# A nanobody against a DUF1476 domain-containing protein

The starting design is a 114-residue nanobody set against the helices of a DUF1476 domain-containing protein from Alphaproteobacteria. Binding was never measured, and every structure and outcome here is a computational prediction.

Target: MKTYDNPGKASEKKFVLEAQQEFKAESRRNKKLAVWVGELLGKSEKETKSYVTEVIMADMEEAGDEDVFRKIRADLDAANLDISDTVLRDRMRLLMEEAREEIAAEAGLL

Starting nanobody: QVQLVESGGGLVQVGGSLRLSCVVSGSDFSRNDVGWYRQAPGKRREMVADILSRGYEIYAGSVKGRFTISRDNAKKTSYLQMNNVKPEDTGVYYCRLSEWPSYWGQGTQVTVSS

The predicted pose of the binder on its target:
């Protein structure tokens, strides 16, 4: 089909777009998570901006969310805050859902 | 505009009780976390309690078992019940609504006297 788009190319484009959206959502989630934890830790606005960078950098060191979870867990423990792993993981999941919705809305995907 | 108004502060005797309220307007309150923070003179603002949008409660170790946070989504209000208060509970108590940057109220003074 001369005007037929390359089906393999179209599938590749869709995969790349979806991966880009997921990456943006993950970065957005890490920012949201860092802001939330920064407030719990009593950080100033300036300190919170620095903390956002720390959390984003932790996520870039290894694949998956476990590096971020370990960093956040350690920081909360050092501050003697009574929050369980279950609550922390639930918060991370909720923020990821919010981030995906925000990224999709910004891209006009609903 | 998002606005947070704290009330219920005042003078309370050691061992006594006090209930703070935070009324929120201009937001979708039910989707946000609401927290209470306090600041004593010369100290950093510290978290006291936070109630997540899904209802989980978080407390600083220094107030656990003495303070209780709650929320009423229909009234867009959070409450902080302070029981068995101690002198170290003295400070300005601020309500926070989760966002970045967070929305904060102007604070309400709590003074614990012996």
């Amino acid at each position: 089909m001369k005007t037929y788009d390359n089906p393999g190319k179209a599938s590749e484009k869709k995969f790349v777009l979806e991966a880009q959206q997921e990456f943006k959502a993950e970065s957005r989630r890490n920012k949201k998570l860092a802001v939330w934890v920064g407030e719990l830790l009593g950080k100033s606005e300036k300190e919170t901006k620095s903390y956002v960078t720390e959390v984003i950098m932790a996520d870039m060191e290894e694949a998956g969310d476990e590096d971020v979870f370990r960093k956040i867990r350690a920081d909360l423990d050092a501050a003697n805050l009574d929050i369980s792993d279950t609550v922390l993981r639930d918060r991370m999941r909720l923020l990821m859902e919010e981030a995906r919705e925000e990224i999709a809305a910004e891209a006009g995907l609903l | 505009q998002v606005q947070l108004v704290e009330s219920g502060g005042g003078l309370v005797q050691v061992g006594g009780s006090l209930r703070l309220s935070c009324v929120v307007s201009g937001s979708d309150f039910s989707r946000n976390d609401v927290g209470w923070y306090r600041q004593a003179p010369g100290k950093r603002r510290e978290m006291v309690a936070d109630i997540l949008s899904r209802g989980y409660e978080i407390y600083a170790g220094s107030v656990k078992g003495r303070f209780t946070i709650s929320r009423d989504n229909a009234k867009k209000t959070s409450y902080l019940q302070m029981n068995n208060v101690k002198p170290e509970d003295t400070g300005v108590y601020y309500c926070r609504l989760s966002e970045w940057p967070s929305y904060w109220g102007q604070g309400t003074q709590v003074t614990v006297s012996s």

Numbering runs sequentially along each chain, not by an antibody scheme. The binder's CDR2 covers target W36, L40, V87, R91 and L94, while D33 in CDR1 pairs with target R91. In CDR3, W100 rests on target K31 and V35. The framework contributes too: Y37 lies against target E39, R44 pairs with target E47, and M47 touches target L40.

Each step mutates the baseline, the best design so far.

## Step 1: D33→I/S53→R

D33→I/S53→R reads as a probable loss in affinity. Binder D33 forms a hydrogen bond to target W36 and a salt bridge with R91, neither of which isoleucine can make. Binder S53 only grazes target R91 and L94. The variant has no reliable pose, so its new contacts are unknown.

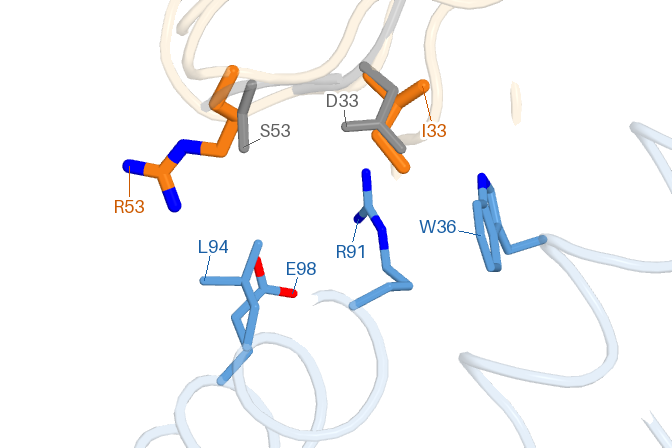
D33→I/S53→R laid onto the baseline pose near target W36, R91, L94 and E98, with old side chains gray, new ones orange and target residues blue. Dashes in these pictures mark polar contacts in a single prediction; the text goes by what most predictions agree on, which may be fewer bonds.

## Step 2: R54→T/S102→E

With R54→T/S102→E, predicted affinity falls below the baseline, and the placement becomes uncertain. Threonine gives up the salt bridges from CDR2's R54 to target D90 and E97. In CDR3, glutamate puts a negative charge where serine brushes target E39. Either change could be responsible.

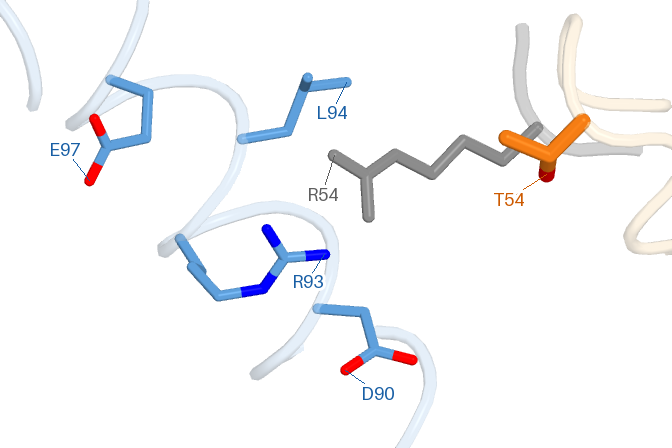
R54→T beside target D90, R93, L94 and E97.

## Step 3: L52→D

Modelled binding is diminished by L52→D. The CDR2 leucine packs against target W36 and R91, and the variant finds no dependable pose. In this setting, a short, charged side chain probably cannot replace that nonpolar contact.

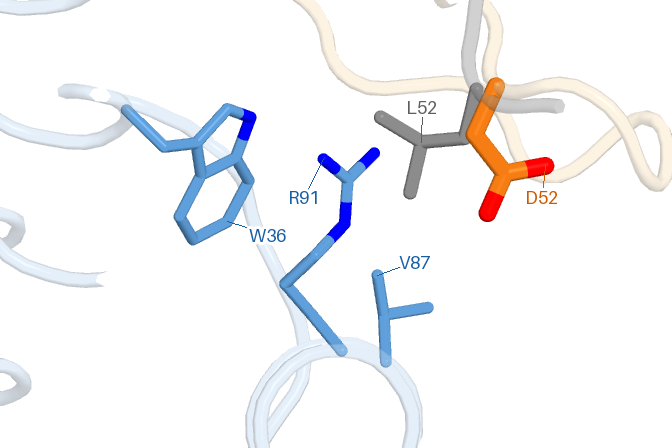
L52→D beside target W36, V87 and R91.

## Step 4: L52→W

The L52→W variant is predicted to engage the target less strongly than the baseline, again without a settled pose. Tryptophan is nonpolar but much bulkier than leucine, which suggests that shape also matters against target W36 and R91.

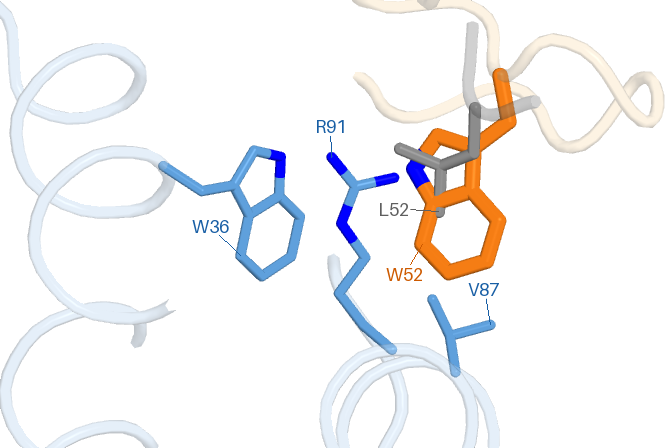
L52→W among target W36, V87 and R91.

## Step 5: Y59→N

In the modelled complex, Y59→N binds about as favorably as the baseline. This CDR2 position hydrogen-bonds to target D82 backbone to backbone, and asparagine keeps that bond. Binder D33 and L52 lose contact with target W36, and Y37 loses its hydrogen bond to the target E39 backbone, at no evident cost. The starting design remains the baseline.

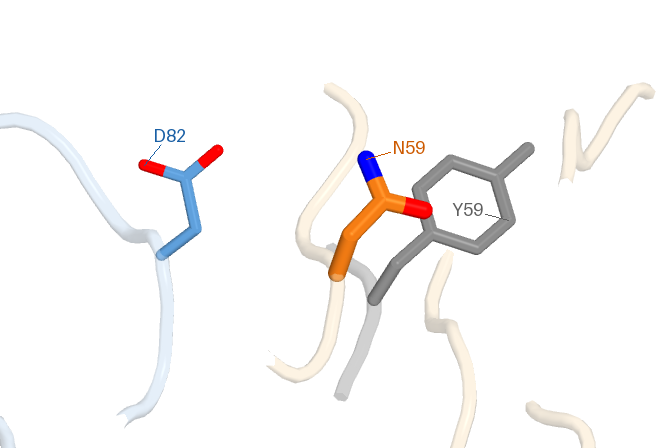
Y59→N next to target D82.

## Step 6: D33→F/R96→L

Introduced into the baseline, D33→F/R96→L loosens predicted binding and leaves the pose unresolved. Phenylalanine cannot pair with target R91, and leucine removes a CDR3 positive charge lying against target E39. Both mutations sacrifice charge complementarity, though their effects cannot be separated.

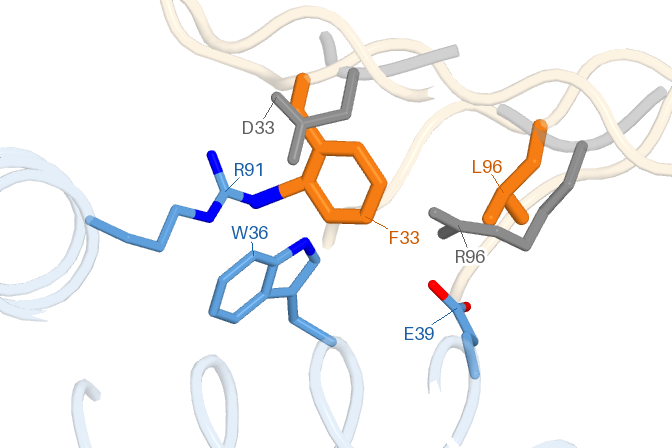
D33→F/R96→L with target W36, E39 and R91.

## Step 7: S53→R/S98→L

S53→R/S98→L reads as a large gain in predicted affinity. Where serine hardly reaches the target, binder R53 lies along target L94 and forms a salt bridge with E98, despite the like charge of R91 nearby. In CDR3, S98 has no lasting contact, whereas L98 packs against target V35 and W36.

Both longer side chains reach previously unused surface, so either may contribute. The gain survives the loss of the hydrogen bonds from binder D33 and Y37 and of M47's contact with target L81. This variant becomes the baseline.

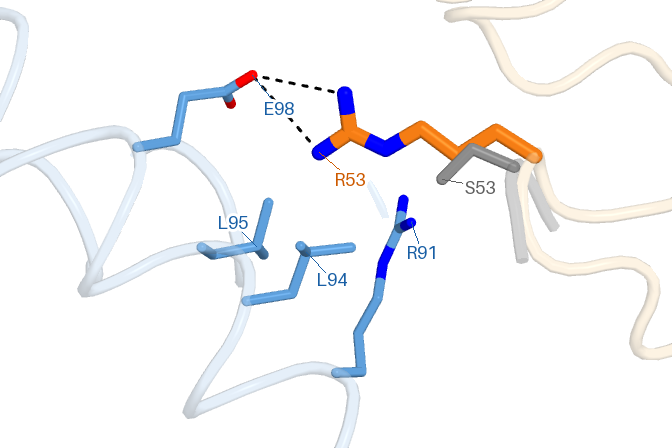
S53→R near target R91, L94, L95 and E98.

## Step 8: Y56→D/Y59→P

With Y56→D/Y59→P, predicted affinity drops far below the baseline, and no clear pose emerges. Binder Y56 packs against target V87, a poor partner for aspartate. Binder Y59 no longer has a stable target contact, but proline could distort the backbone beside CDR2.

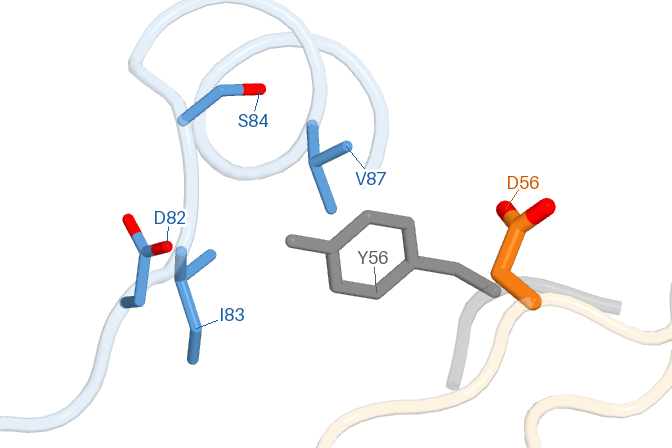
Y56→D laid onto the baseline pose near target D82, I83, S84 and V87.

## Step 9: L52→M/R96→G

Modelled binding is sharply diminished by L52→M/R96→G, which leaves the placement in doubt. Binder R96 now forms a salt bridge with target E39, and glycine erases it. Methionine is a milder change, though it may fit target W36 and R91 less well than leucine.

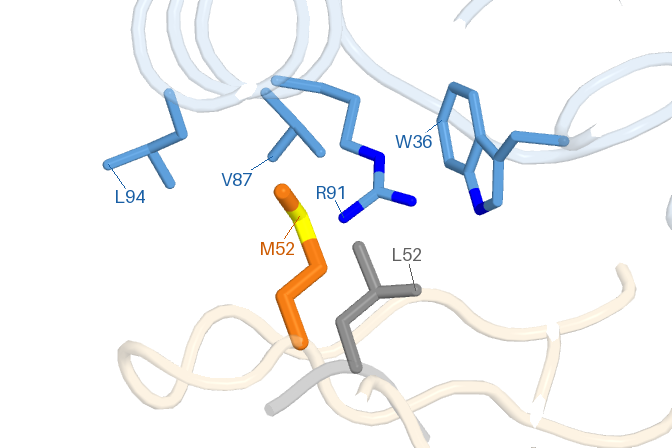
L52→M amid target W36, V87, R91 and L94.

## Step 10: D33→I

The D33→I variant is predicted to engage the target far less strongly than the baseline, with no trustworthy pose. This single mutation removes the salt bridge to target R91, suggesting that the current arrangement depends on that pairing.

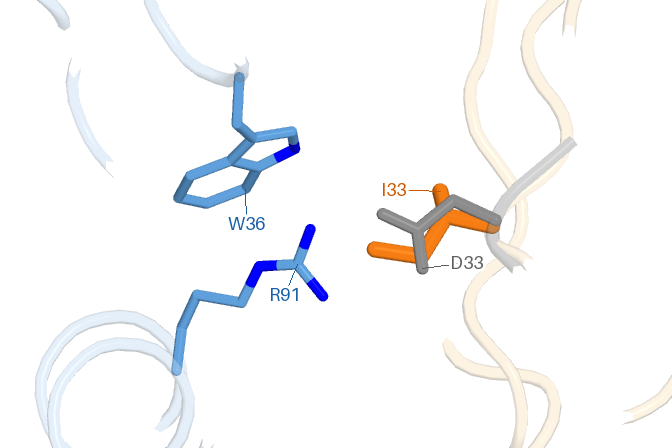
D33→I laid onto the baseline pose beside target W36 and R91.

## Step 11: R53→Q/S102→N

In the model, R53→Q/S102→N binds much less favorably than the baseline and cannot be placed reliably. Glutamine lacks the charge that pairs binder R53 with target E98. Binder S102 now hydrogen-bonds to target E39, and asparagine may not reproduce that geometry.

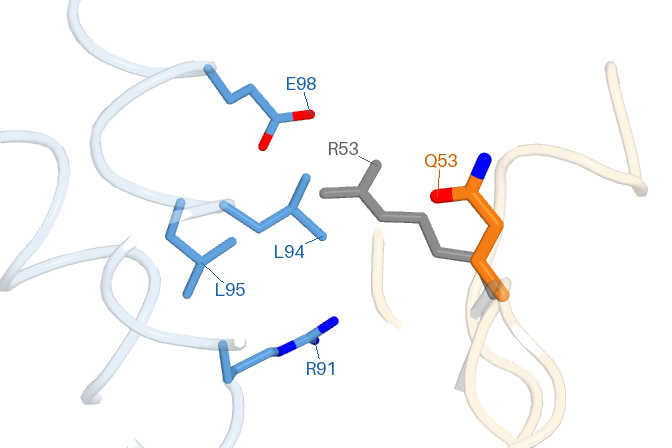
R53→Q laid onto the baseline pose near target R91, L94, L95 and E98.

## Step 12: R53→Y/S102→H

Introduced into the baseline, R53→Y/S102→H greatly loosens predicted binding, and the pose is again uncertain. Tyrosine might cover target L94 but cannot form a salt bridge with E98. Histidine may be too large for the serine's place beside target E39.

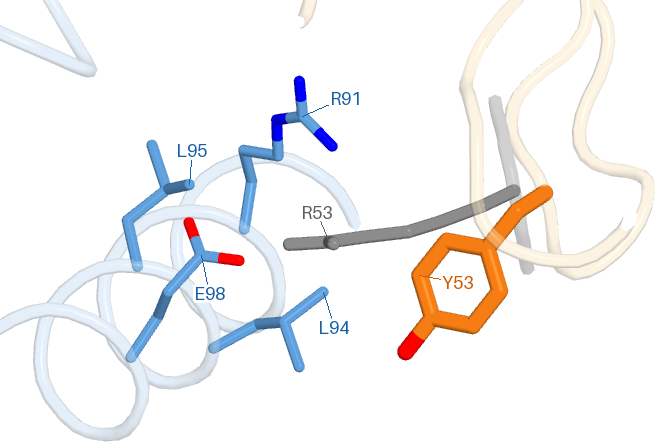
R53→Y laid onto the baseline pose by target R91, L94, L95 and E98.

## Step 13: D50→Y/R54→K

D50→Y/R54→K reads as a large loss in predicted affinity. In CDR2, Y50 keeps the aspartate's contact with target L40 and adds W36, but K54 loses the arginine's hold on target L94. The pose shifts, separating binder L52 from target R91, R53 from L94, and S102 from E39. The added ring may displace the binder at the expense of existing contacts.

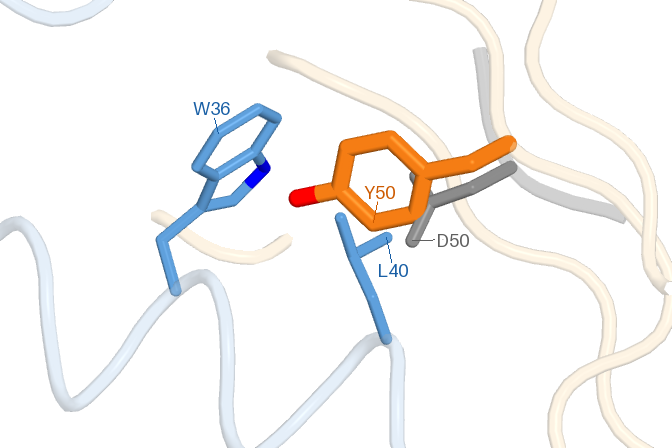
D50→Y with target W36 and L40.

## Step 14: R53→G/R96→S

With R53→G/R96→S, predicted affinity falls far below the baseline, and no convincing pose remains. The binder gives up its salt bridges to target E98 and E39, along with R53's packing on target L94. This probably weakens its grip through both CDR2 and CDR3.

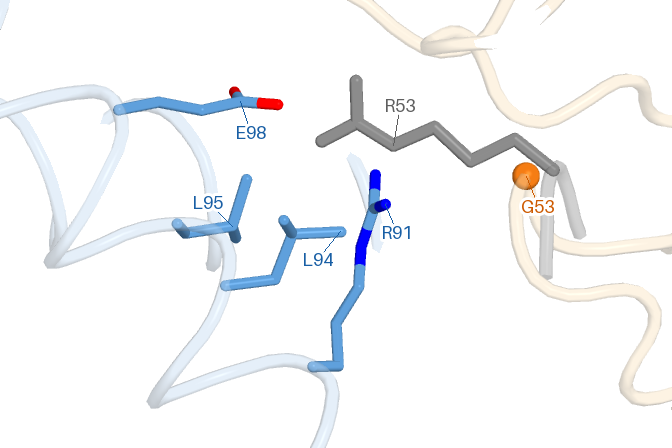
R53→G near target R91, L94, L95 and E98.

## Step 15: W100→Y

Modelled binding is enhanced by W100→Y. In this baseline the CDR3 tryptophan packs against target K32 and V35, and tyrosine does the same, while binder R53 loses contact with target L94. The smaller ring may fit more easily, but the contacts do not explain the gain. Y100 is carried forward.

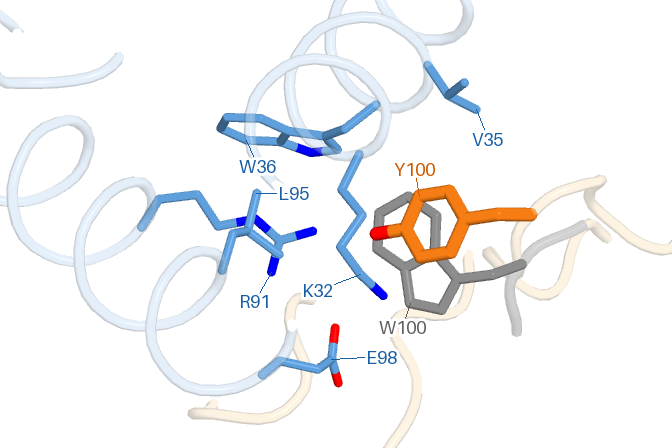
W100→Y with target K32, V35, W36, R91, L95 and E98.

## Step 16: D33→I/L52→D

The D33→I/L52→D variant is predicted to engage the target more strongly than the baseline, which it replaces. The pose shifts. Binder I33 packs against target R91 and L94 in place of the aspartate's salt bridge. Binder position 52 leaves target W36 and R91 for L94, close to the like-charged D90.

Elsewhere, binder D50 exchanges packing on target L40 for a hydrogen bond to W36, and binder R31 pairs with target E102, although target K32 is close. Binder R53 loses its salt bridge to target E98, and Y56 leaves target V87.

Each mutation was unfavorable alone in an earlier baseline. Together they swap the positions of an acidic and a nonpolar side chain, which may allow the new seating, though the intervening mutations could also matter.

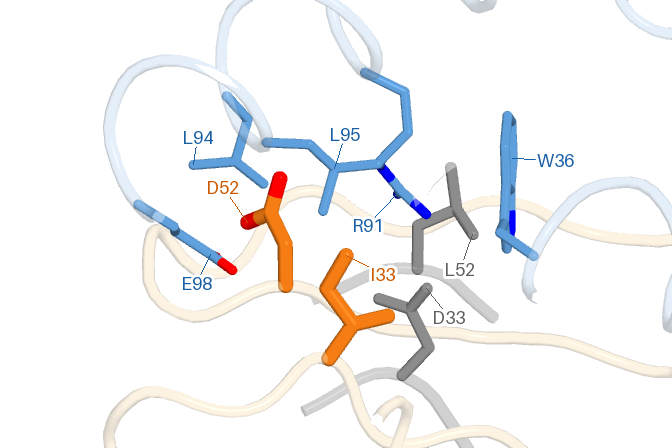
D33→I/L52→D with target W36, R91, L94, L95 and E98.

## Step 17: D52→T

In the modelled complex, D52→T binds far less favorably than the baseline. Threonine removes the like charge near target D90, yet the binder adopts a different pose, with T52 against target E39 instead of L94. The aspartate seems to help maintain the baseline's seating, for reasons its contacts leave unclear.

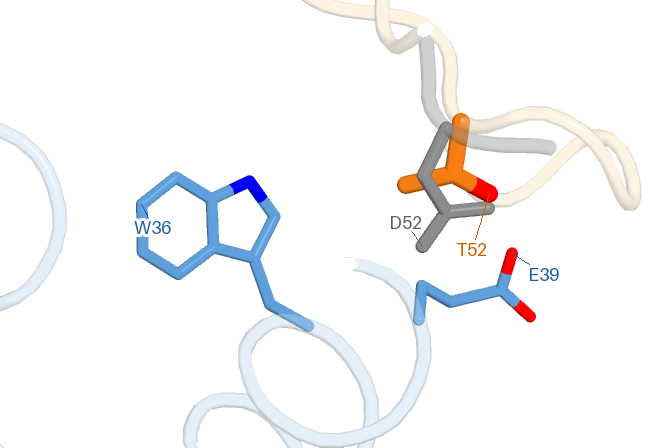
D52→T near target W36 and E39, with the old binder laid onto the new pose.

## The resulting design

The best design comes from step 16 and carries D33→I/L52→D/S53→R/S98→L/W100→Y. Its interface is modelled with confidence, and its predicted binding is far better than the starting design's.

Final nanobody: QVQLVESGGGLVQVGGSLRLSCVVSGSDFSRNIVGWYRQAPGKRREMVADIDRRGYEIYAGSVKGRFTISRDNAKKTSYLQMNNVKPEDTGVYYCRLLEYPSYWGQGTQVTVSS

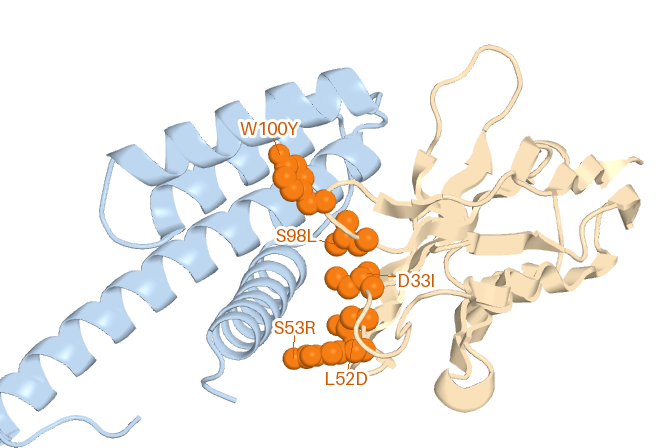
The final complex, with the target pale blue, the binder pale orange and side chains that differ from the start as orange spheres.

## What this target wants

The predictions favor nonpolar packing bordered by complementary charges. Binder L98 covers target V35 and W36, Y100 rests on target K31, V35 and V52, and I33 lies on target R91 and L94. Tyrosine is preferred to tryptophan at binder position 100.

Around this packing, the final model pairs binder arginines with target acids: R31 with E102, R44 with E47, R53 with E101, R54 with D90, and R96 with E39. Binder S102 also hydrogen-bonds to target E39. Target R91 has an acidic partner in both the first and final models, initially binder D33 and finally D50.

The predictions disfavor variants that remove R53, R54 or R96, enlarge S102, or put tyrosine at 50 or aspartate at 56, though each of these changes came with a second mutation. Binder positions 33 and 52 are best treated as a pair: aspartate with leucine suits one pose, isoleucine with aspartate suits another, and changing only one is unfavorable in every case tried.